# Reshaping a minibinder against a response regulator

An arginine on a surface loop marks this site, next to a helix carrying a run of hydrophobic side chains. The target is a response regulator from Paracoccaceae, and its designed partner is a helical minibinder of 93 residues. All structures and binding effects here come from computation rather than experiment.

Target sequence: MTPADPAPPADERPLVLVVEDDLILGMTLVDDLEEAGFAVAGPARSVAEAIRLLAHQRPQAALLDIDLRGETSFPVARALHAQSVPFAFVSGNPPSSLPPEFETAMLLEKPVSPLLLATALEKLMQG

Starting design: QRFENISNEEFVALVLQHPRIAKALQDDYREEDEELLEILREDDDDDSEDAEEKRKEAKKEMKKLRRKFRRQFIRAVEAEERRRRRRRRRRRR

Folding the sequences together gives this model.
């Protein structure tokens, strides 16, 4: 960190929002992300919970499971897009198609290796 | 034994392959997990030393919970596979 850079947040690691309703998959993803050098917001287990986190935190990227017990994560994806926060979908059973608004969204199939997670997030954050 | 020292990626693959075992064990841990997540969700505008220490402790407890679940899950999968092998051997005889 050079003196010309803005002061880092209290945690210098890039903040990643995780939206995943499965307790163990979410906890394992958090573990992988923290070991890869990211801070994590969540895991959020519902659309409402994810939206609340977005109101209080400024993630630099997000990872969204598509299916959240009885609802999809698409409303979260819309909120992230509105805030210019890049994101990828993560799915154990990827759909044949995404809604047209997300046709070009990055989609990762579970299980996702720690190397692929880090690579995907770095790509998302660079633009 | 077969699943000793597996990677997180391999562990996730096993969870996806054994949803009934995973669900049963997750139900046992749900309350503790929710309590810890609530602490981590506290307003991040609270930069007090007490609030930060509580979040740090909650993160440690979350890691302990993950390790405990992982061990119990792997044991349950190994037991299920041993039972399936014994049934197949008995049917062939």
């Amino acid at each position: 960190m050079t003196p010309a850079d803005p002061a880092p947040p209290a945690d210098e690691r890039p903040l990643v929002l995780v939206v995943e309703d499965d307790l163990i998959l979410g906890m394992t993803l958090v573990d992988d992300l923290e070991e890869a050098g990211f801070a994590v917001a969540g895991p959020a287990r519902s659309v409402a919970e994810a939206i609340r986190l977005l109101a209080h935190q400024r993630p630099q990227a997000a990872l969204l499971d598509i299916d959240l017990r009885g609802e999809t994560s698409f409303p979260v994806a819309r909120a992230l897009h509105a805030q210019s926060v890049p994101f990828a979908f993560v799915s154990g059973n990827p759909p044949s198609s995404l809604p047209p608004e997300f046709e070009t969204a990055m989609l990762l199939e579970k299980p996702v290796s720690p190397l692929l997670l880090a690579t995907a997030l770095e790509k998302l954050m660079q633009g | 034994q077969r699943f000793e020292n597996i990677s997180n990626e391999e562990f996730v693959a096993l969870v996806l392959q054994h949803p009934r075992i995973a669900k049963a064990l997750q139900d046992d841990y749900r309350e503790e997990d929710e309590e810890l997540l609530e602490i981590l969700r506290e307003d991040d505008d609270d930069d007090s030393e007490d609030a930060e220490e509580k979040r740090k402790e909650a993160k440690k407890e979350m890691k302990k919970l993950r390790r405990k679940f992982r061990r119990q899950f792997i044991r349950a999968v190994e037991a299920e596979e041993r039972r399936r092998r014994r049934r197949r051997r008995r049917r062939r005889r």

Initially, binder helices 1 and 3 meet the target helix around I24, while helix 2 passes the target's arginine, R45. Each trial alters the current lead, the best design so far, and is compared with it.

## 1. F11T

What follows from F11T in helix 1?

Prediction: Expected affinity is about unchanged, and the starting design stays. The phenylalanine rests against target I24, whereas threonine meets T28. The pose shifts and binder V15 reaches target I24, which may compensate for the missing ring.

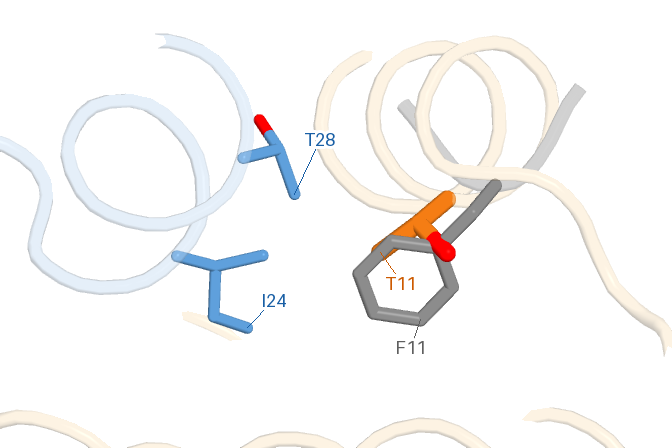
F11T near target I24 and T28, with the old side chain gray, the new one orange and target residues blue. The close-ups each come from a single predicted structure, whose polar contacts are dashed; the description keeps to bonds found in a majority of the models.

## 2. L16A/D33N

How does L16A/D33N, spanning helices 1 and 2, fare?

Prediction: The pair is less likely to bind, by the model. Beforehand, binder L16 touches target K110, and D33 lies against target L23 while forming a salt bridge with R45. The variant has no reliable pose, and this trial cannot separate the substitutions.

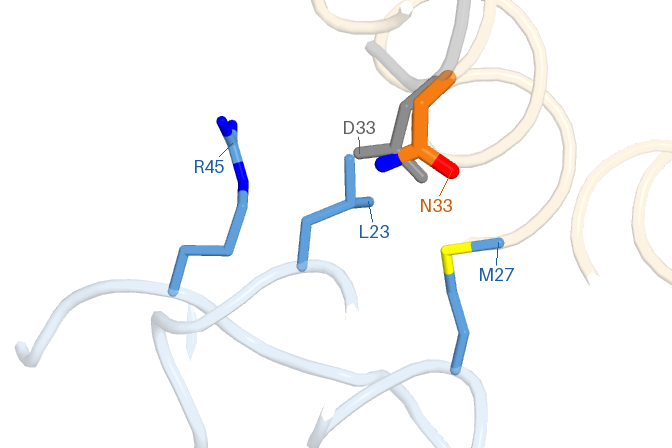
D33N with target L23, M27 and R45.

## 3. L37Y

What does L37Y do in helix 2?

Prediction: It is expected to enhance affinity and becomes the current lead. Leucine contacts target P43. In a shifted pose, tyrosine lies against target R45 and E49, hydrogen bonding to E49 and the R45 backbone. A ring with a polar tip plausibly suits this charged patch better than a purely hydrocarbon side chain.

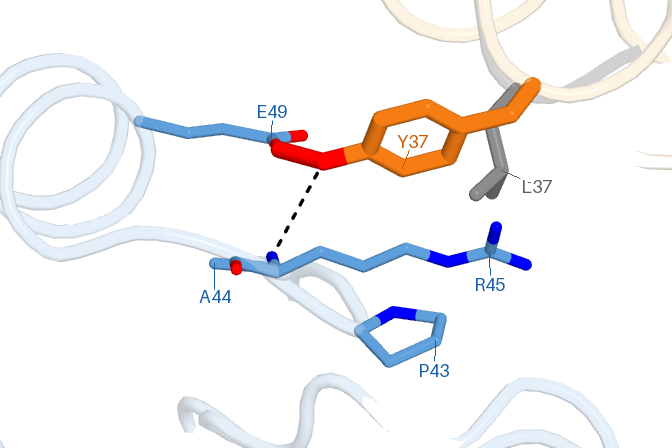
L37Y with target P43, A44, R45 and E49, the old binder overlaid on the new pose.

## 4. V15A

What happens when V15A shortens a side chain in helix 1?

Prediction: The modelled interface deteriorates. Valine only grazes target L25, while alanine settles against I24. Elsewhere, binder L16 leaves target K110, and Q26 moves its hydrogen bond from target D22 to the L23 backbone. The cost may lie in these rearrangements.

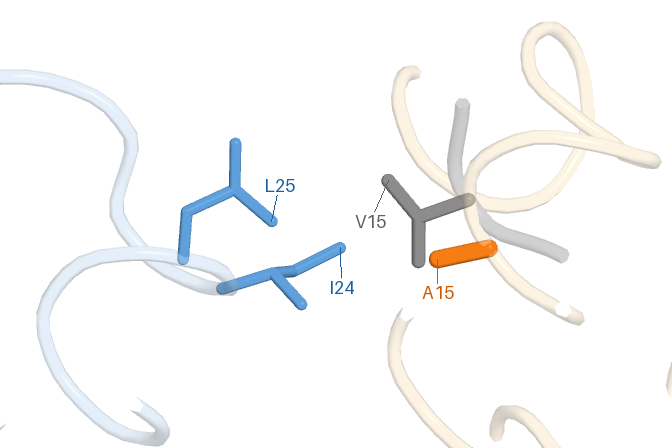
V15A beside target I24 and L25.

## 5. Q26Y/D45S

How does Q26Y/D45S, in helix 2 and a loop, compare?

Prediction: It is expected to hurt. Binder Q26 hydrogen bonds to target D22 and touches I24, whereas tyrosine simply rests on L23. In the binder's loop, serine retains little of the aspartate's contact with target H56. Either loss could matter.

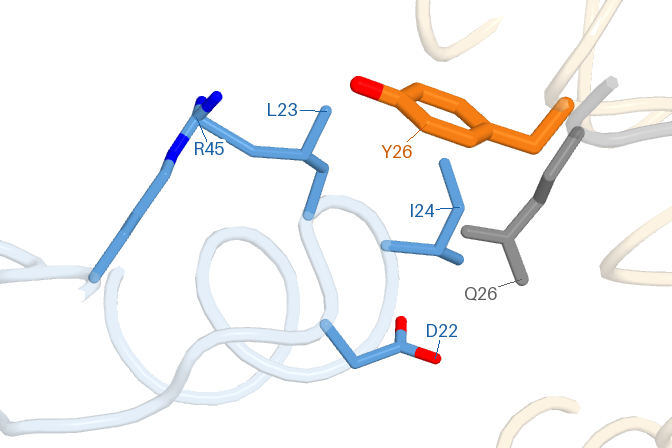
Q26Y among target D22, L23, I24 and R45.

## 6. D33N/Y37Q

What comes of placing amides in helix 2 with D33N/Y37Q?

Prediction: The combination is expected to reduce affinity. Neutral asparagine still touches target L23 but loses the salt bridge to R45. Glutamine only brushes target P43, giving up the tyrosine's packing and hydrogen bonds. Together they appear to loosen the hold around target R45 and E49.

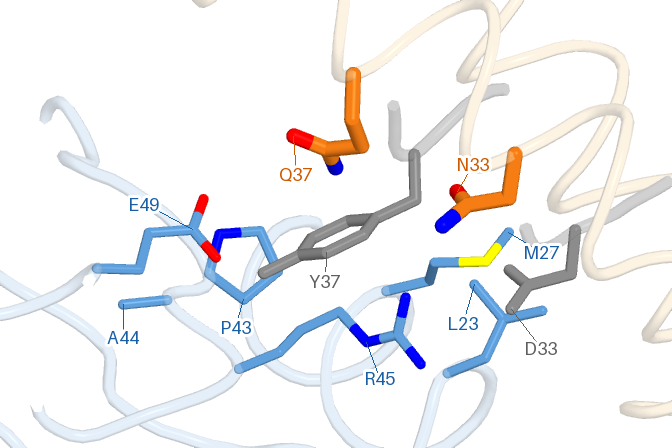
D33N/Y37Q with target L23, P43, R45 and E49.

## 7. L16A

What does L16A in helix 1 do alone?

Prediction: The design is less likely to bind, by the model. Leucine lies against target K110, but with alanine no dependable pose emerges. This substitution could therefore account for trial 2, though that does not clear D33N.

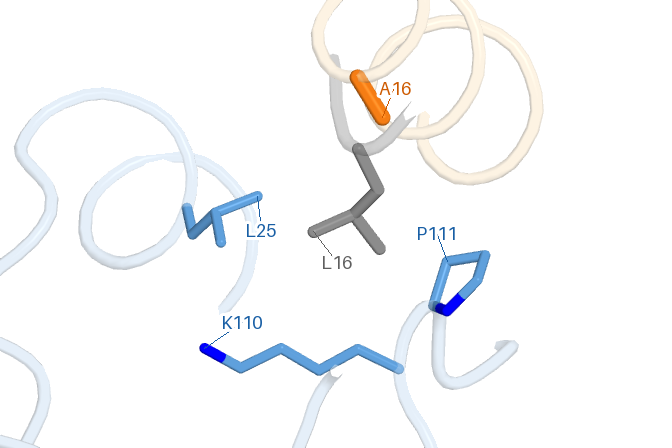
L16A near target L25, K110 and P111.

## 8. L16V

And L16V at the same position?

Prediction: This is also expected to hurt. The leucine's contact with target K110 again gives way to an uncertain pose. Valine is hydrophobic but shorter and less favorable in helices, so leucine's reach or its support of helix 1 may matter.

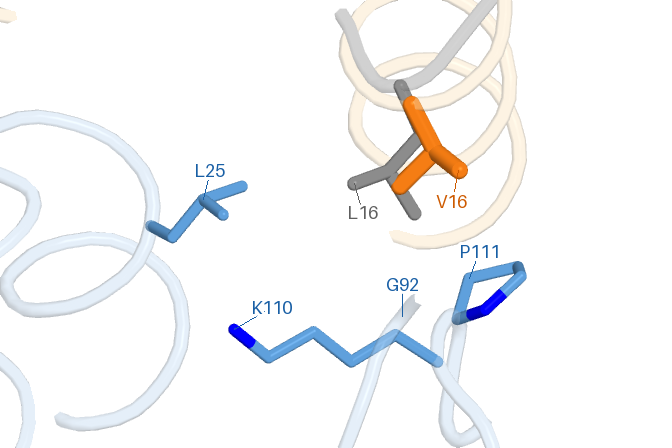
L16V near target L25, G92, K110 and P111.

## 9. L16Y/R41Y

What is the effect of L16Y/R41Y in helices 1 and 2?

Prediction: The pair comes out behind in the prediction. Binder Y16 keeps target K110 and adds L25. Binder Y41 abandons the arginine's place by target E49 and the like-charged R52, meeting G42 and L53 and hydrogen bonding to the G42 backbone. These contacts do not explain the setback.

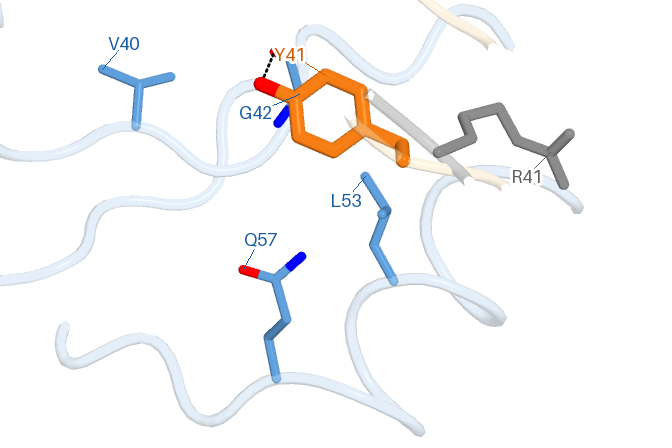
R41Y with target V40, G42, L53 and Q57, the old binder overlaid on the new pose.

## 10. D44L/K59F

How does D44L/K59F, replacing charges in a loop and helix 3, fare?

Prediction: The modelled interface improves, and both substitutions join the current lead. Leucine trades the aspartate's salt bridge with target R52 for packing against R52, L53 and H56. Phenylalanine reaches target M27 and V30, where lysine has no lasting contact. Burial of nonpolar surface probably helps, though neither substitution is tested alone.

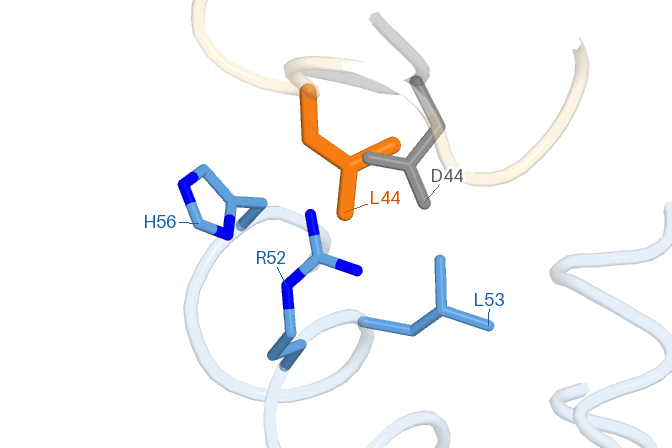
D44L with target R52, L53 and H56.

## 11. V15M/R41F

What follows from V15M/R41F in helices 1 and 2?

Prediction: The design is more likely to bind, by the model, and becomes the current lead. Methionine spans target I24 and L25, where valine only skims L25. Phenylalanine keeps the arginine's contact with target E49 and its backbone hydrogen bond to R52, adding A44 and L53. Fuller packing at either position may explain the gain, which comes even though binder L16 loses contact with target K110.

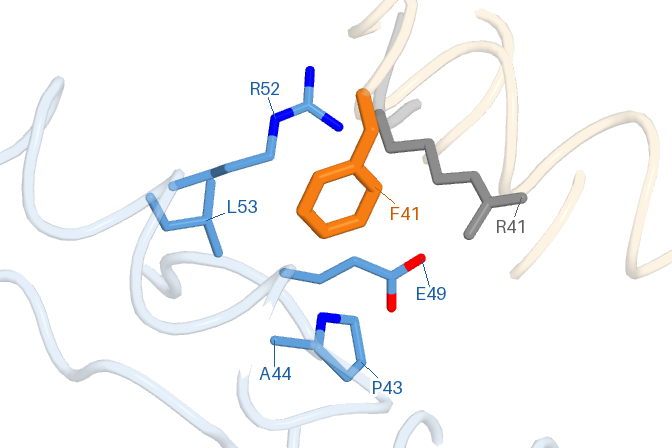
R41F among target P43, A44, E49, R52 and L53.

## 12. M15Q/F41L

What does M15Q/F41L do at those same positions?

Prediction: It is expected to reduce affinity sharply. Glutamine keeps target I24 but loses L25, and leucine keeps the phenylalanine's partners except target A44. Hydrogen bonds from binder N8 and Q26 to target D31 and D22, respectively, also disappear. Poorer hydrophobic coverage is a plausible cause, with the blame unassigned.

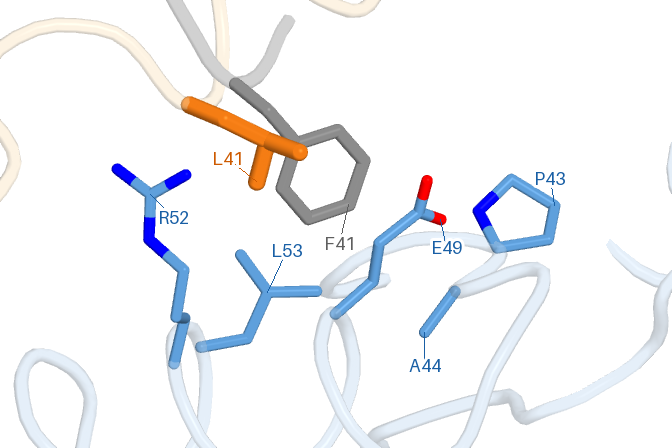
F41L among target P43, A44, E49, R52 and L53.

## 13. D45A/M62Y

How does D45A/M62Y, in a loop and helix 3, compare?

Prediction: It comes out far behind in the prediction. Alanine loses the aspartate's hydrogen bond and most of its contact with target H56. Tyrosine leaves the methionine's partner, target M27, to touch L23 and hydrogen bond to R45. Either change could be responsible.

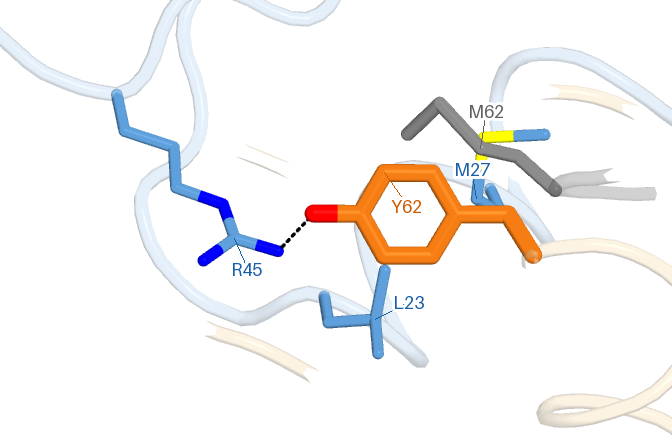
M62Y with target L23, M27 and R45.

## 14. M62Y

What happens with M62Y alone?

Prediction: The modelled interface deteriorates greatly, so D45A is not needed for a large loss. Tyrosine now keeps target M27 while adding L23 and a hydrogen bond to R45. However, binder Q26 loses its packing against target L23 and I24, and F59 leaves target V30. The bulky ring may gain its contacts by displacing others.

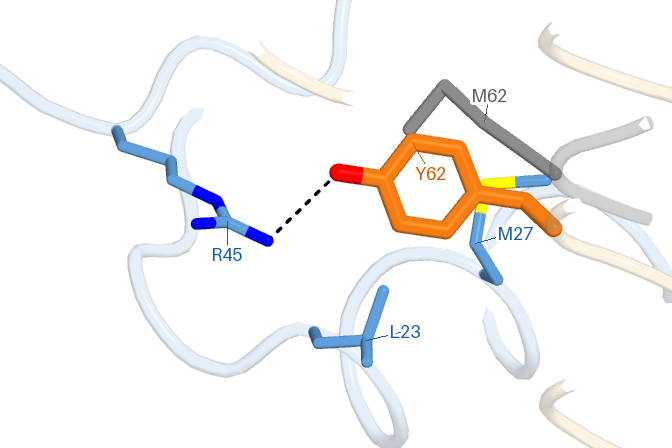
M62Y beside target L23, M27 and R45.

## 15. R30E/R66F

What comes of R30E/R66F in helices 2 and 3?

Prediction: The pair is expected to hurt. Binder position 30 has no persistent target contact either way. Phenylalanine keeps the arginine's packing with target M27, T28 and D31 and adds I24, but forfeits the T28 hydrogen bond and D31 salt bridge. Meanwhile, target R45 switches its salt bridge from binder D33 to E34.

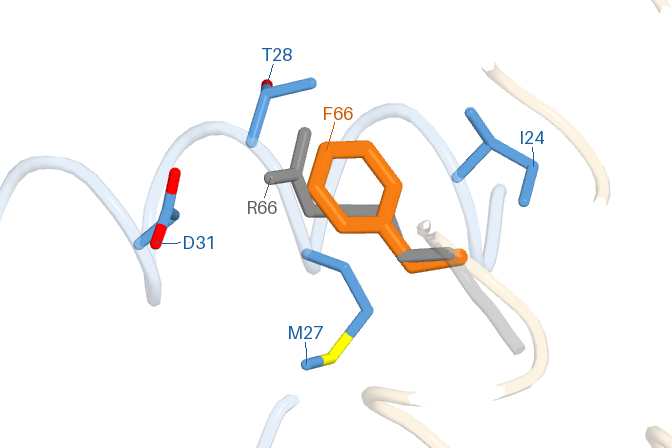
R66F with target I24, M27, T28 and D31.

## 16. Q26N/R66F

How does Q26N/R66F, in the same helices, fare?

Prediction: It is less likely to bind, by the model. The shorter asparagine loses target D22 and L23 and scarcely reaches I24. Phenylalanine again exchanges polar bonds for packing. Both R66F pairs suggest that those bonds matter, though neither isolates the substitution.

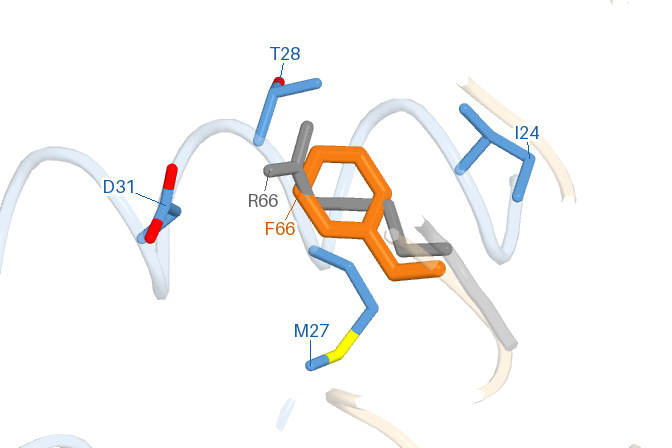
R66F beside target I24, M27, T28 and D31.

## What this target wants

The best design comes from trial 11. It carries V15M/L37Y/R41F/D44L/K59F and finishes far ahead of the start in the prediction, with a confidently modelled interface.

Final design: QRFENISNEEFVALMLQHPRIAKALQDDYREEDEELYEILFEDLDDDSEDAEEKRKEAFKEMKKLRRKFRRQFIRAVEAEERRRRRRRRRRRR

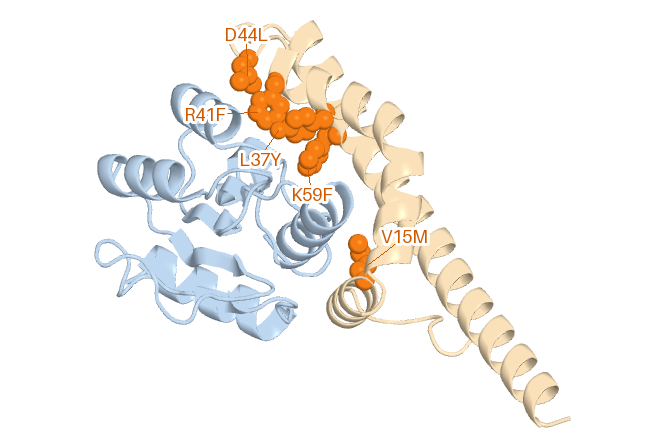
The final complex, with the target pale blue, the binder pale orange and side chains that differ from the start as orange spheres.

The predictions favor hydrophobic coverage of two target patches. Binder M15, F59 and M62 cover the helix bearing target I24, L25, M27 and V30, while binder F41 and L44 cover the region around target A44, L53 and H56. Support for the new residues here comes from paired substitutions. The clearest individual gain is binder Y37, offering both a ring and hydrogen bonding to target R45 and E49.

Around this packing, the predictions appear to favor matched polar partners: binder Q26 for target D22, acidic D33 for target R45, and basic R66 for target T28 and D31. Binder position 11 tolerates threonine, but position 16 is best left as leucine, even though it lacks a steady target contact in the final model. The predictions argue against shrinking binder positions 15 or 16, and strongly against tyrosine at 62, where added local contacts accompany losses elsewhere.